The target is the RCK N-terminal domain of YjbQ, a putative Na(+)/H(+) antiporter from Bacillus subtilis.

Target sequence: KKTITFIGANQMTLPVTLELPEEEYDVRVVHVYQENAEEKLSESVFAVETISDYEHETLESLGIFETDILVVATGNEDMNADIALLAKDKGTERVIASVGSPEHEAALKEQGISIFSIL

Starting antibody Fv: VH: EVQLVQSGAEVKKPGESLKISCKGSGYDFLSYRIAWVRQMPGKGLEWMGMIYPLSLIARYSPSFQGQVTISADKSITTAYLQWSSLKASDTAMYYCARIRDFYSNALDYWGQGTLVTVSS VL: DIVMTQTPLSSPVTLGQPASISCRSSQSLLDDYGYNHLSWLQQRPGQPPRLLIYKASTRASGVPDRFSGSGAGTDFTLKISRVEAEDVGVYYCMQDLQEPNTFGGGTKVEIK

Folding the sequences together gives this model.
Amino acid sequence: KKTITFIGANQMTLPVTLELPEEEYDVRVVHVYQENAEEKLSESVFAVETISDYEHETLESLGIFETDILVVATGNEDMNADIALLAKDKGTERVIASVGSPEHEAALKEQGISIFSIL
Amino acid sequence: EVQLVQSGAEVKKPGESLKISCKGSGYDFLSYRIAWVRQMPGKGLEWMGMIYPLSLIARYSPSFQGQVTISADKSITTAYLQWSSLKASDTAMYYCARIRDFYSNALDYWGQGTLVTVSS
Amino acid sequence: DIVMTQTPLSSPVTLGQPASISCRSSQSLLDDYGYNHLSWLQQRPGQPPRLLIYKASTRASGVPDRFSGSGAGTDFTLKISRVEAEDVGVYYCMQDLQEPNTFGGGTKVEIK
């Protein structure tokens, strides 16, 4: 069974979590609470973990980078790129990130990070 | 122990180039962004911009965009601030500071400062 | 740009007495996650700035508990419960909600 961790509980990530075979994946979804995100949380079949912030120390203390697959897709695409780069540097095998600029795309692709493209 | 050690004071003439440095130690340099802050004589603090050493992507305050270049060399855990042509109005103390994390951009550790004096 | 306004400009205090510094932002520093992007810095004479408080009320490591931060949205306060001689310096608030990050004009605390 592969572990897959989603940073962000939103319209980008939650539909994906519903399509993952439970017998193949251990799914973890973490997020920082946002008022506009409450209605989407009720649609998740997996427990969504509310965390205090997306700070480096918080993510490390929770073992976020110790997953087989990490998907970084908060509503902040610049932060997504930076978190994804750090995860790869810390040894996360497969990292996928939602980003919004060609500069970040180039930096991520150079490090072997896949782009999570929805828009 | 987290330390940011900056290069020494500079006395320059208008039109000269300058590159000052900020060497980080005692922490994982690639895990944190670095900001540059100006303090003109007798004045408050001004955020100039920042860099994430892992991406080498720098961002600038509009007041400094095109006026300075922020860069880093990850192999020697050092960030840089540079001018291609100094002006007398660039006379100031320049600090580097570590940005605490991706979400909270508070400046948790500061270099000792580099005094730059530009006079004809 | 978010404008940060500090009051008072100067705060002479008697040793052992409290000091209170106000910072007001031109727009709310509260983000969609419920956190206030406000920090307080201390700059002692001849020294670089030092982080005291971040996220409006969280004390940085090694900062004495006589320093406390409060406030939300646009109005923030730094309090020193009992001023000591080493607290002399200039105190700045800073916002990190958006770029460029901006500082207040500073409040000078001195012993009278």

All structures here are modeled, and the effects on binding are estimates that have not been tested by experiment.

The first variant puts tyrosine in place of H:Asp28, phenylalanine in place of H:Ser31 and tryptophan in place of H:Leu54. (H: and L: mark the antibody's heavy and light chains, each numbered sequentially; target residues have no prefix.) These replacements yield a far looser predicted binder, so the starting design remains the parent sequence. In CDR-H1, H:Asp28 forms a salt bridge with Lys90 and H:Ser31 grazes the target, while H:Leu54 in CDR-H2 rests on Leu85 and Asp89. The variant has no reliable pose, so lost charge pairing and crowding by three rings are only plausible causes.

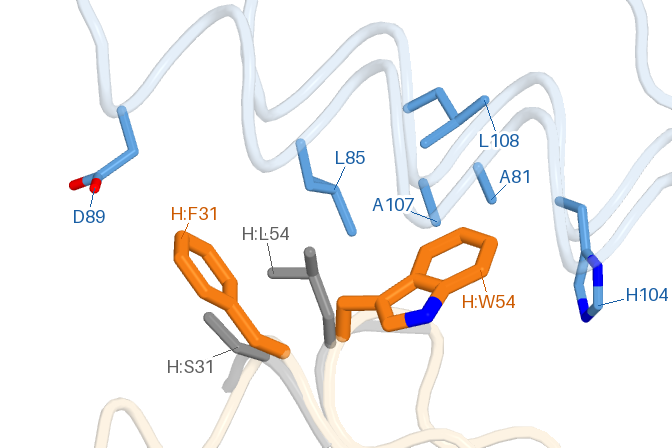
Tryptophan in place of H:Leu54 and phenylalanine in place of H:Ser31 near Leu85, Asp89 and His104, with the parent overlaid on the new pose, old side chains gray, new ones orange and target residues blue. Here and below, any dashes link polar atoms that lie close in one sampled model; only those that persist from model to model count as bonds in the text.

With arginine in place of H:Phe102 and leucine in place of H:Tyr103, both in CDR-H3, predicted binding is far higher. The phenylalanine lies against His56, Met79, Asp82, Ile83 and Leu86, offering the aspartate no charge partner. Arginine keeps the packing on Met79 and Ile83, forms a salt bridge with Asp82, and hydrogen bonds to the Tyr54 backbone, with a further backbone hydrogen bond to Glu55. Leucine retains the tyrosine's contacts with Asp53, Tyr54 and Met79 and adds Val32.

Elsewhere, L:Asp32 gains a main-chain hydrogen bond with Glu35, while H:Arg100 loses its salt bridge to Glu55 and H:Asp101 its hydrogen bond to His56. Arginine's aliphatic stem and charged tip probably suit this partly greasy, partly acidic site, though the two replacements cannot be credited separately. Both enter the parent sequence.

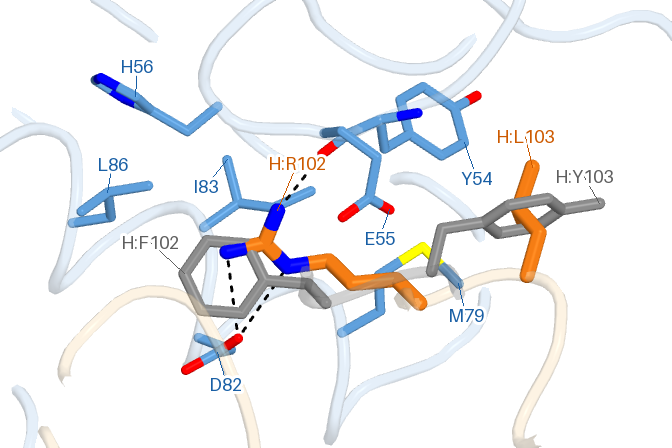
Arginine in place of H:Phe102 and leucine in place of H:Tyr103, with Tyr54, Glu55, Met79, Asp82 and Ile83.

Asparagine in place of H:Tyr52 and methionine in place of H:Leu54 are flagged for a large predicted affinity loss and are not kept. In CDR-H2, asparagine trades the ring's packing against Asp82 for a hydrogen bond, and methionine touches Leu85 and Leu86 as leucine does. A few contacts even appear elsewhere, so the contacts do not readily explain the loss. Perhaps the ring's broad surface is worth more than a hydrogen bond.

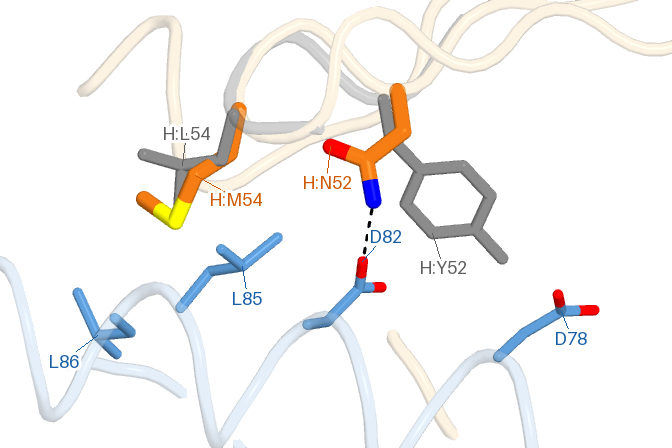
Methionine in place of H:Leu54 and asparagine in place of H:Tyr52, with Asp78, Asp82, Leu85 and Leu86.

The variant with glycine in place of H:Leu56, phenylalanine in place of H:Ile57 and tyrosine in place of H:Leu103 behaves in the model as a severely compromised binder. In the parent sequence, which stands, H:Leu56 has no steady partner, H:Ile57 leans on the helical residues Glu103 and His104, and H:Leu103 sits among Val32, Asp53, Tyr54 and Met79. The variant cannot be placed with confidence. Since the starting design accommodates H:Tyr103, a looser or bulkier CDR-H2 is suspect, although tyrosine might fit less well beside H:Arg102.

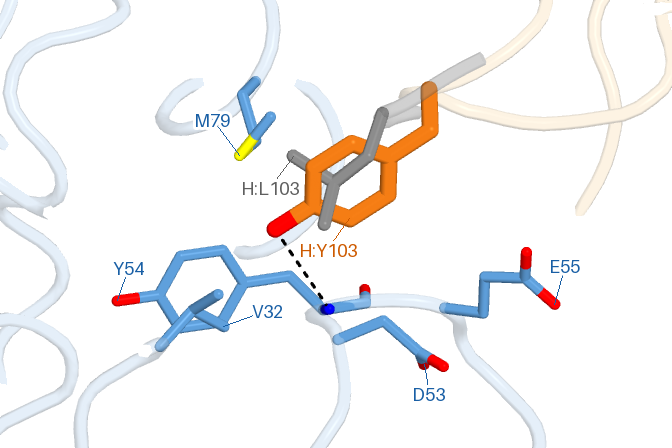
Tyrosine in place of H:Leu103, with Val32, Asp53, Tyr54 and Met79.

Tyrosine in place of H:Leu54, isoleucine in place of H:Ser55 and proline in place of H:Arg59 yield a much looser predicted binder, and the parent sequence is retained. These CDR-H2 residues normally meet the target's helices: H:Leu54 covers Leu85 and Leu86, H:Ser55 brushes Leu85 and Ala107, and H:Arg59 pairs with Asp78. No trustworthy pose emerges. Proline cannot make that salt bridge and may distort the backbone, while the other two replacements add bulk.

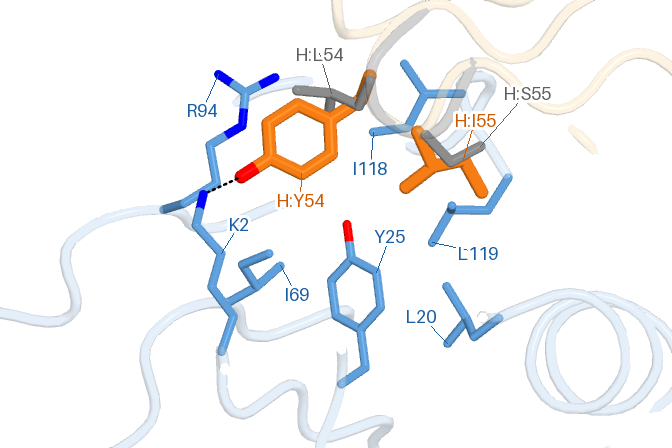
Tyrosine in place of H:Leu54 and isoleucine in place of H:Ser55, with the parent overlaid on the new pose and Leu20, Tyr25, Ile69 and Ile118 drawn.

For tyrosine in place of both H:Ile57 and H:Leu103, with lysine in place of L:Asp32, computed binding is far lower, and none is carried forward. The new contacts are uncertain. L:Asp32 in CDR-L1 holds Glu35 backbone to backbone, which lysine could in principle also do. This variant again swaps the aliphatic packing of H:Ile57 and H:Leu103 for rings, suggesting a poor fit at one or both.

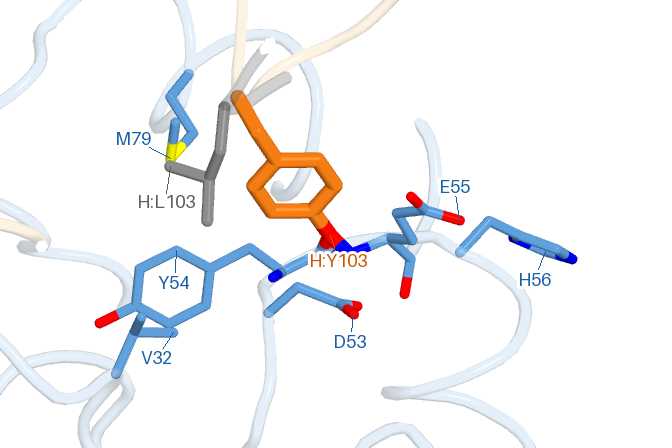
Tyrosine in place of H:Leu103, with Val32, Asp53, Tyr54, His56 and Met79.

Phenylalanine in place of H:Arg102, together with asparagine in place of L:His37, is flagged for a large loss of predicted affinity. The parent sequence stays. L:His37 in CDR-L1 makes no lasting target contact, whereas removing the arginine forfeits the salt bridge to Asp82. That seems the likelier cause, but the variant finds no convincing pose, and the histidine could matter in supporting the loops.

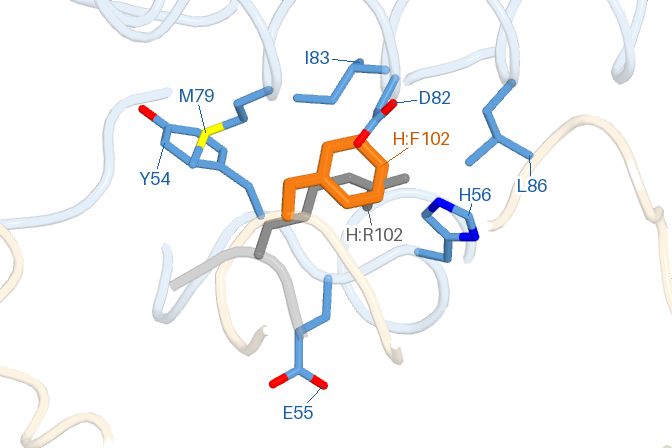
Phenylalanine in place of H:Arg102, with Tyr54, Glu55, Met79, Asp82 and Ile83.

The variant with histidine in place of H:Tyr32 and glutamate in place of L:Asp32 behaves as a slightly improved binder in the model. In CDR-H1, the tyrosine only skims Glu57, and the histidine only skims Glu55. The glutamate preserves the main-chain bond to Glu35 and, being one methylene longer, also lies against Gln34. That extra reach may account for the small gain, though neither replacement is tested alone. Both join the parent sequence.

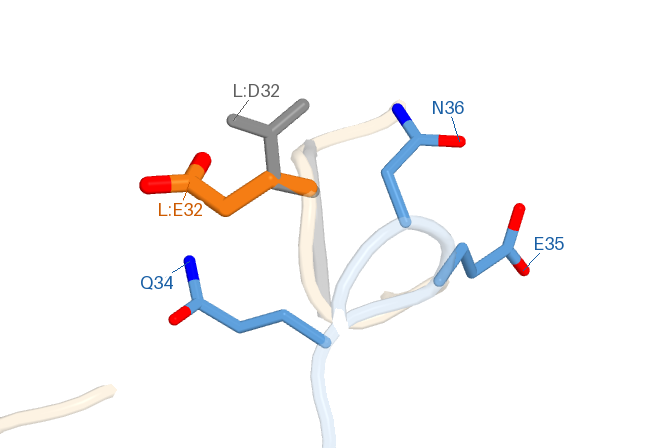
Glutamate in place of L:Asp32, with Gln34, Glu35 and Asn36.

Valine in place of H:Ile99, threonine in place of H:Ser104 and asparagine in place of L:Tyr35 yield a tighter predicted binder, which becomes the parent sequence. Neither CDR-H3 position contacts the target steadily before or after, and the CDR-L1 asparagine gives up the tyrosine's faint contact with Val32 and Ser52. However, H:Arg102 now forms a salt bridge with Glu55 as well as Asp82. The benefit may therefore be indirect, with one or more replacements adjusting how CDR-H3 presents its arginine.

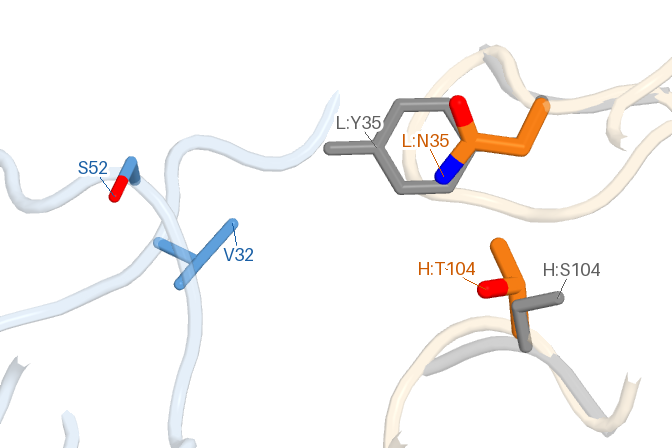
Asparagine in place of L:Tyr35 and threonine in place of H:Ser104, with Val32 and Ser52.

For leucine in place of both H:Arg100 and L:His37, predicted binding is about steady, and the parent sequence is unchanged. H:Leu100 just grazes Glu55, as the arginine now does, and the light-chain position still has no regular partner. H:Arg102 gains packing against Tyr54, while H:Ser31 loses a hydrogen bond that it makes to His56 in the parent. A positive charge near this acidic loop apparently adds little unless it is actually paired.

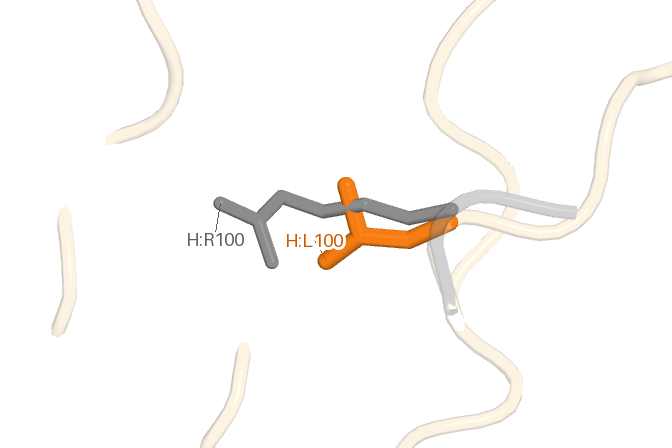
Leucine in place of H:Arg100, with no target residue near enough to be drawn.

Leucine in place of H:Arg102 and methionine in place of L:Tyr33 are flagged for a steep drop in predicted affinity and are set aside. The modeled complex is too uncertain to read. Leucine might imitate the arginine's packing on Met79 and Ile83, but cannot pair with Glu55 or Asp82. Methionine also removes the CDR-L1 ring that rests on Val32 and Gln34, so either replacement could contribute.

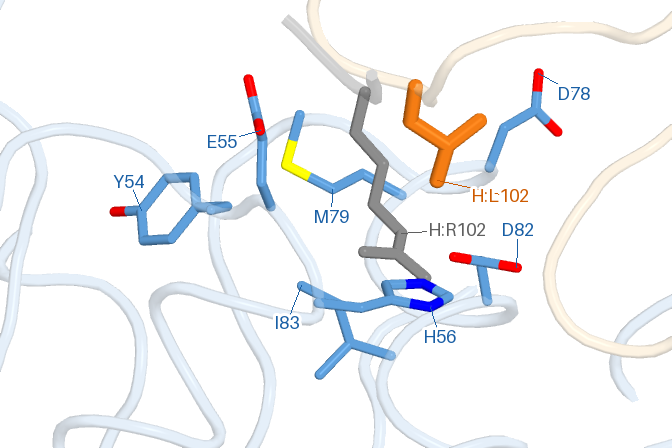
Leucine in place of H:Arg102, with Glu55, Met79, Asp82 and Ile83.

The variant with valine in place of H:Ser55 and tyrosine in place of H:Arg102 is modeled as a badly compromised binder, leaving the parent sequence as it is. It has no well-defined pose. The serine's contacts with Leu85 and Ala107 are marginal, though a branched side chain might crowd them. Tyrosine can donate a hydrogen bond but is neutral, so the result again fits a preference for positive charge between Glu55 and Asp82.

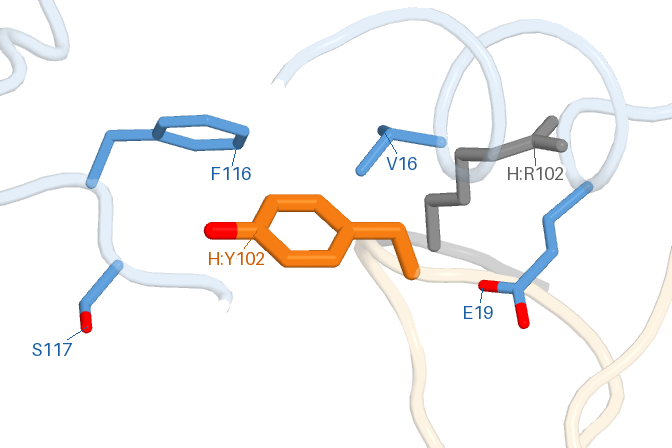
Tyrosine in place of H:Arg102, with the parent overlaid on the new pose and Val16, Glu19, Phe116 and Ser117 drawn.

Valine in place of H:Ser31 and tyrosine in place of H:Ile57 yield a far looser predicted binder, and neither is adopted. Valine lacks the hydroxyl that serine can offer His56, yet that hydrogen bond also disappears in the H:Leu100 variant at no net cost. With no dependable pose, suspicion falls tentatively on the tyrosine, since each variant with a ring replacing H:Ile57 against Glu103 and His104 has fared poorly.

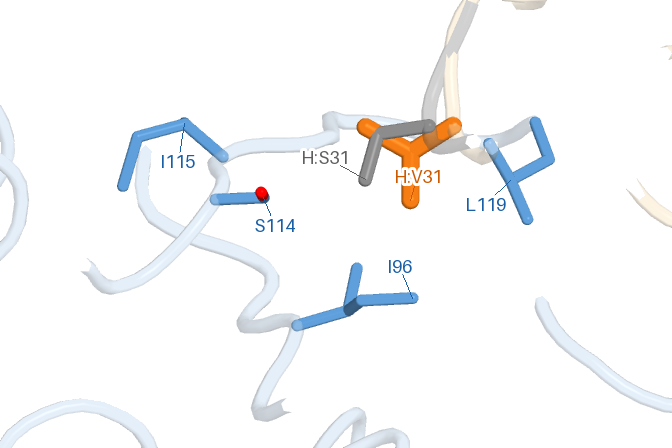
Valine in place of H:Ser31, with the parent overlaid on the new pose and Ile96, Ser114, Ile115 and Leu119 drawn.

With arginine in place of H:His32, tyrosine in place of H:Leu54 and arginine in place of H:Leu103, expected binding is far lower, and the parent sequence holds. The histidine has only a glancing contact with Glu55 to lose, but H:Leu54 packs against Leu85, Leu86 and Asp89, and H:Leu103 against Val32, Asp53, Tyr54 and Met79. The new arrangement is unresolved. Tyrosine may be too large for the first patch, and arginine costly to bury in the second despite Asp53.

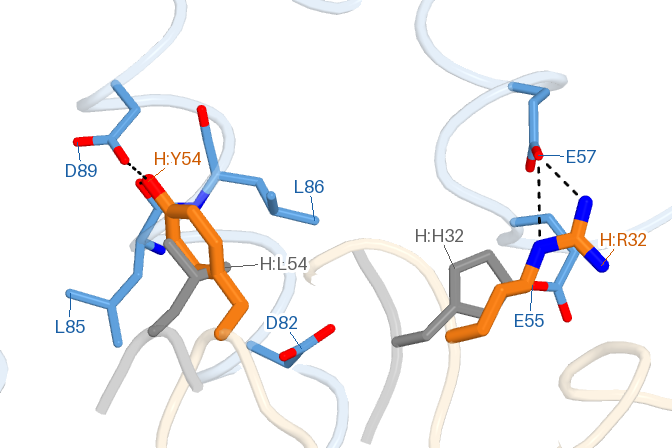
Tyrosine in place of H:Leu54 and arginine in place of H:His32, with Glu55, Glu57, Leu85, Leu86 and Asp89.

The best design overall carries H:His32, H:Val99, H:Arg102, H:Leu103, H:Thr104, L:Glu32 and L:Asn35. It is predicted to bind far better than the starting antibody, through a confidently modeled interface.

Final sequence: VH: EVQLVQSGAEVKKPGESLKISCKGSGYDFLSHRIAWVRQMPGKGLEWMGMIYPLSLIARYSPSFQGQVTISADKSITTAYLQWSSLKASDTAMYYCARVRDRLTNALDYWGQGTLVTVSS VL: DIVMTQTPLSSPVTLGQPASISCRSSQSLLDEYGNNHLSWLQQRPGQPPRLLIYKASTRASGVPDRFSGSGAGTDFTLKISRVEAEDVGVYYCMQDLQEPNTFGGGTKVEIK

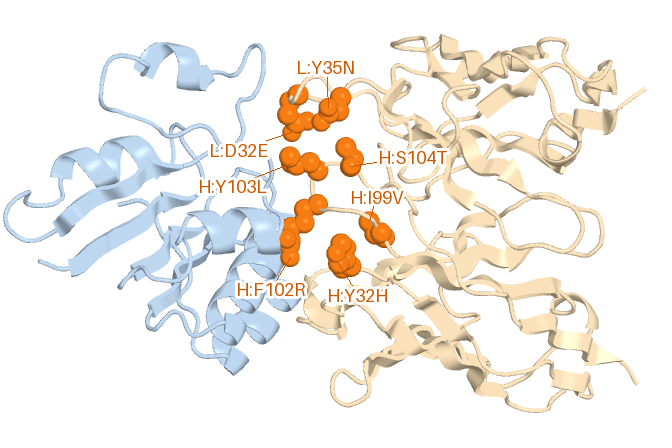
The whole final complex, with the target pale blue, the antibody pale orange and side chains that differ from the start as orange spheres.

Against this target, the predictions favor a CDR-H3 with a long cationic side chain beside a compact hydrophobic one: H:Arg102 lies across Met79 and Ile83 and pairs with Glu55 and Asp82, while H:Leu103 packs among Val32, Tyr54 and Met79. Along the helices, they favor the ring of H:Tyr52 on Asp82, branched aliphatic residues at H:Leu54 and H:Ile57, and salt bridges from H:Arg59 to Asp78 and H:Asp28 to Lys90. L:Glu32 and the aromatic L:Tyr33 hold the loop from Val32 to Glu35, and residues flanking the CDR-H3 tip may help without touching the target.

The predictions argue against neutral replacements for H:Arg102, aromatic rings in place of H:Leu54 or H:Ile57, and tyrosine or arginine in place of H:Leu103. Each of these is seen only alongside other replacements, so the patterns that recur deserve the most weight.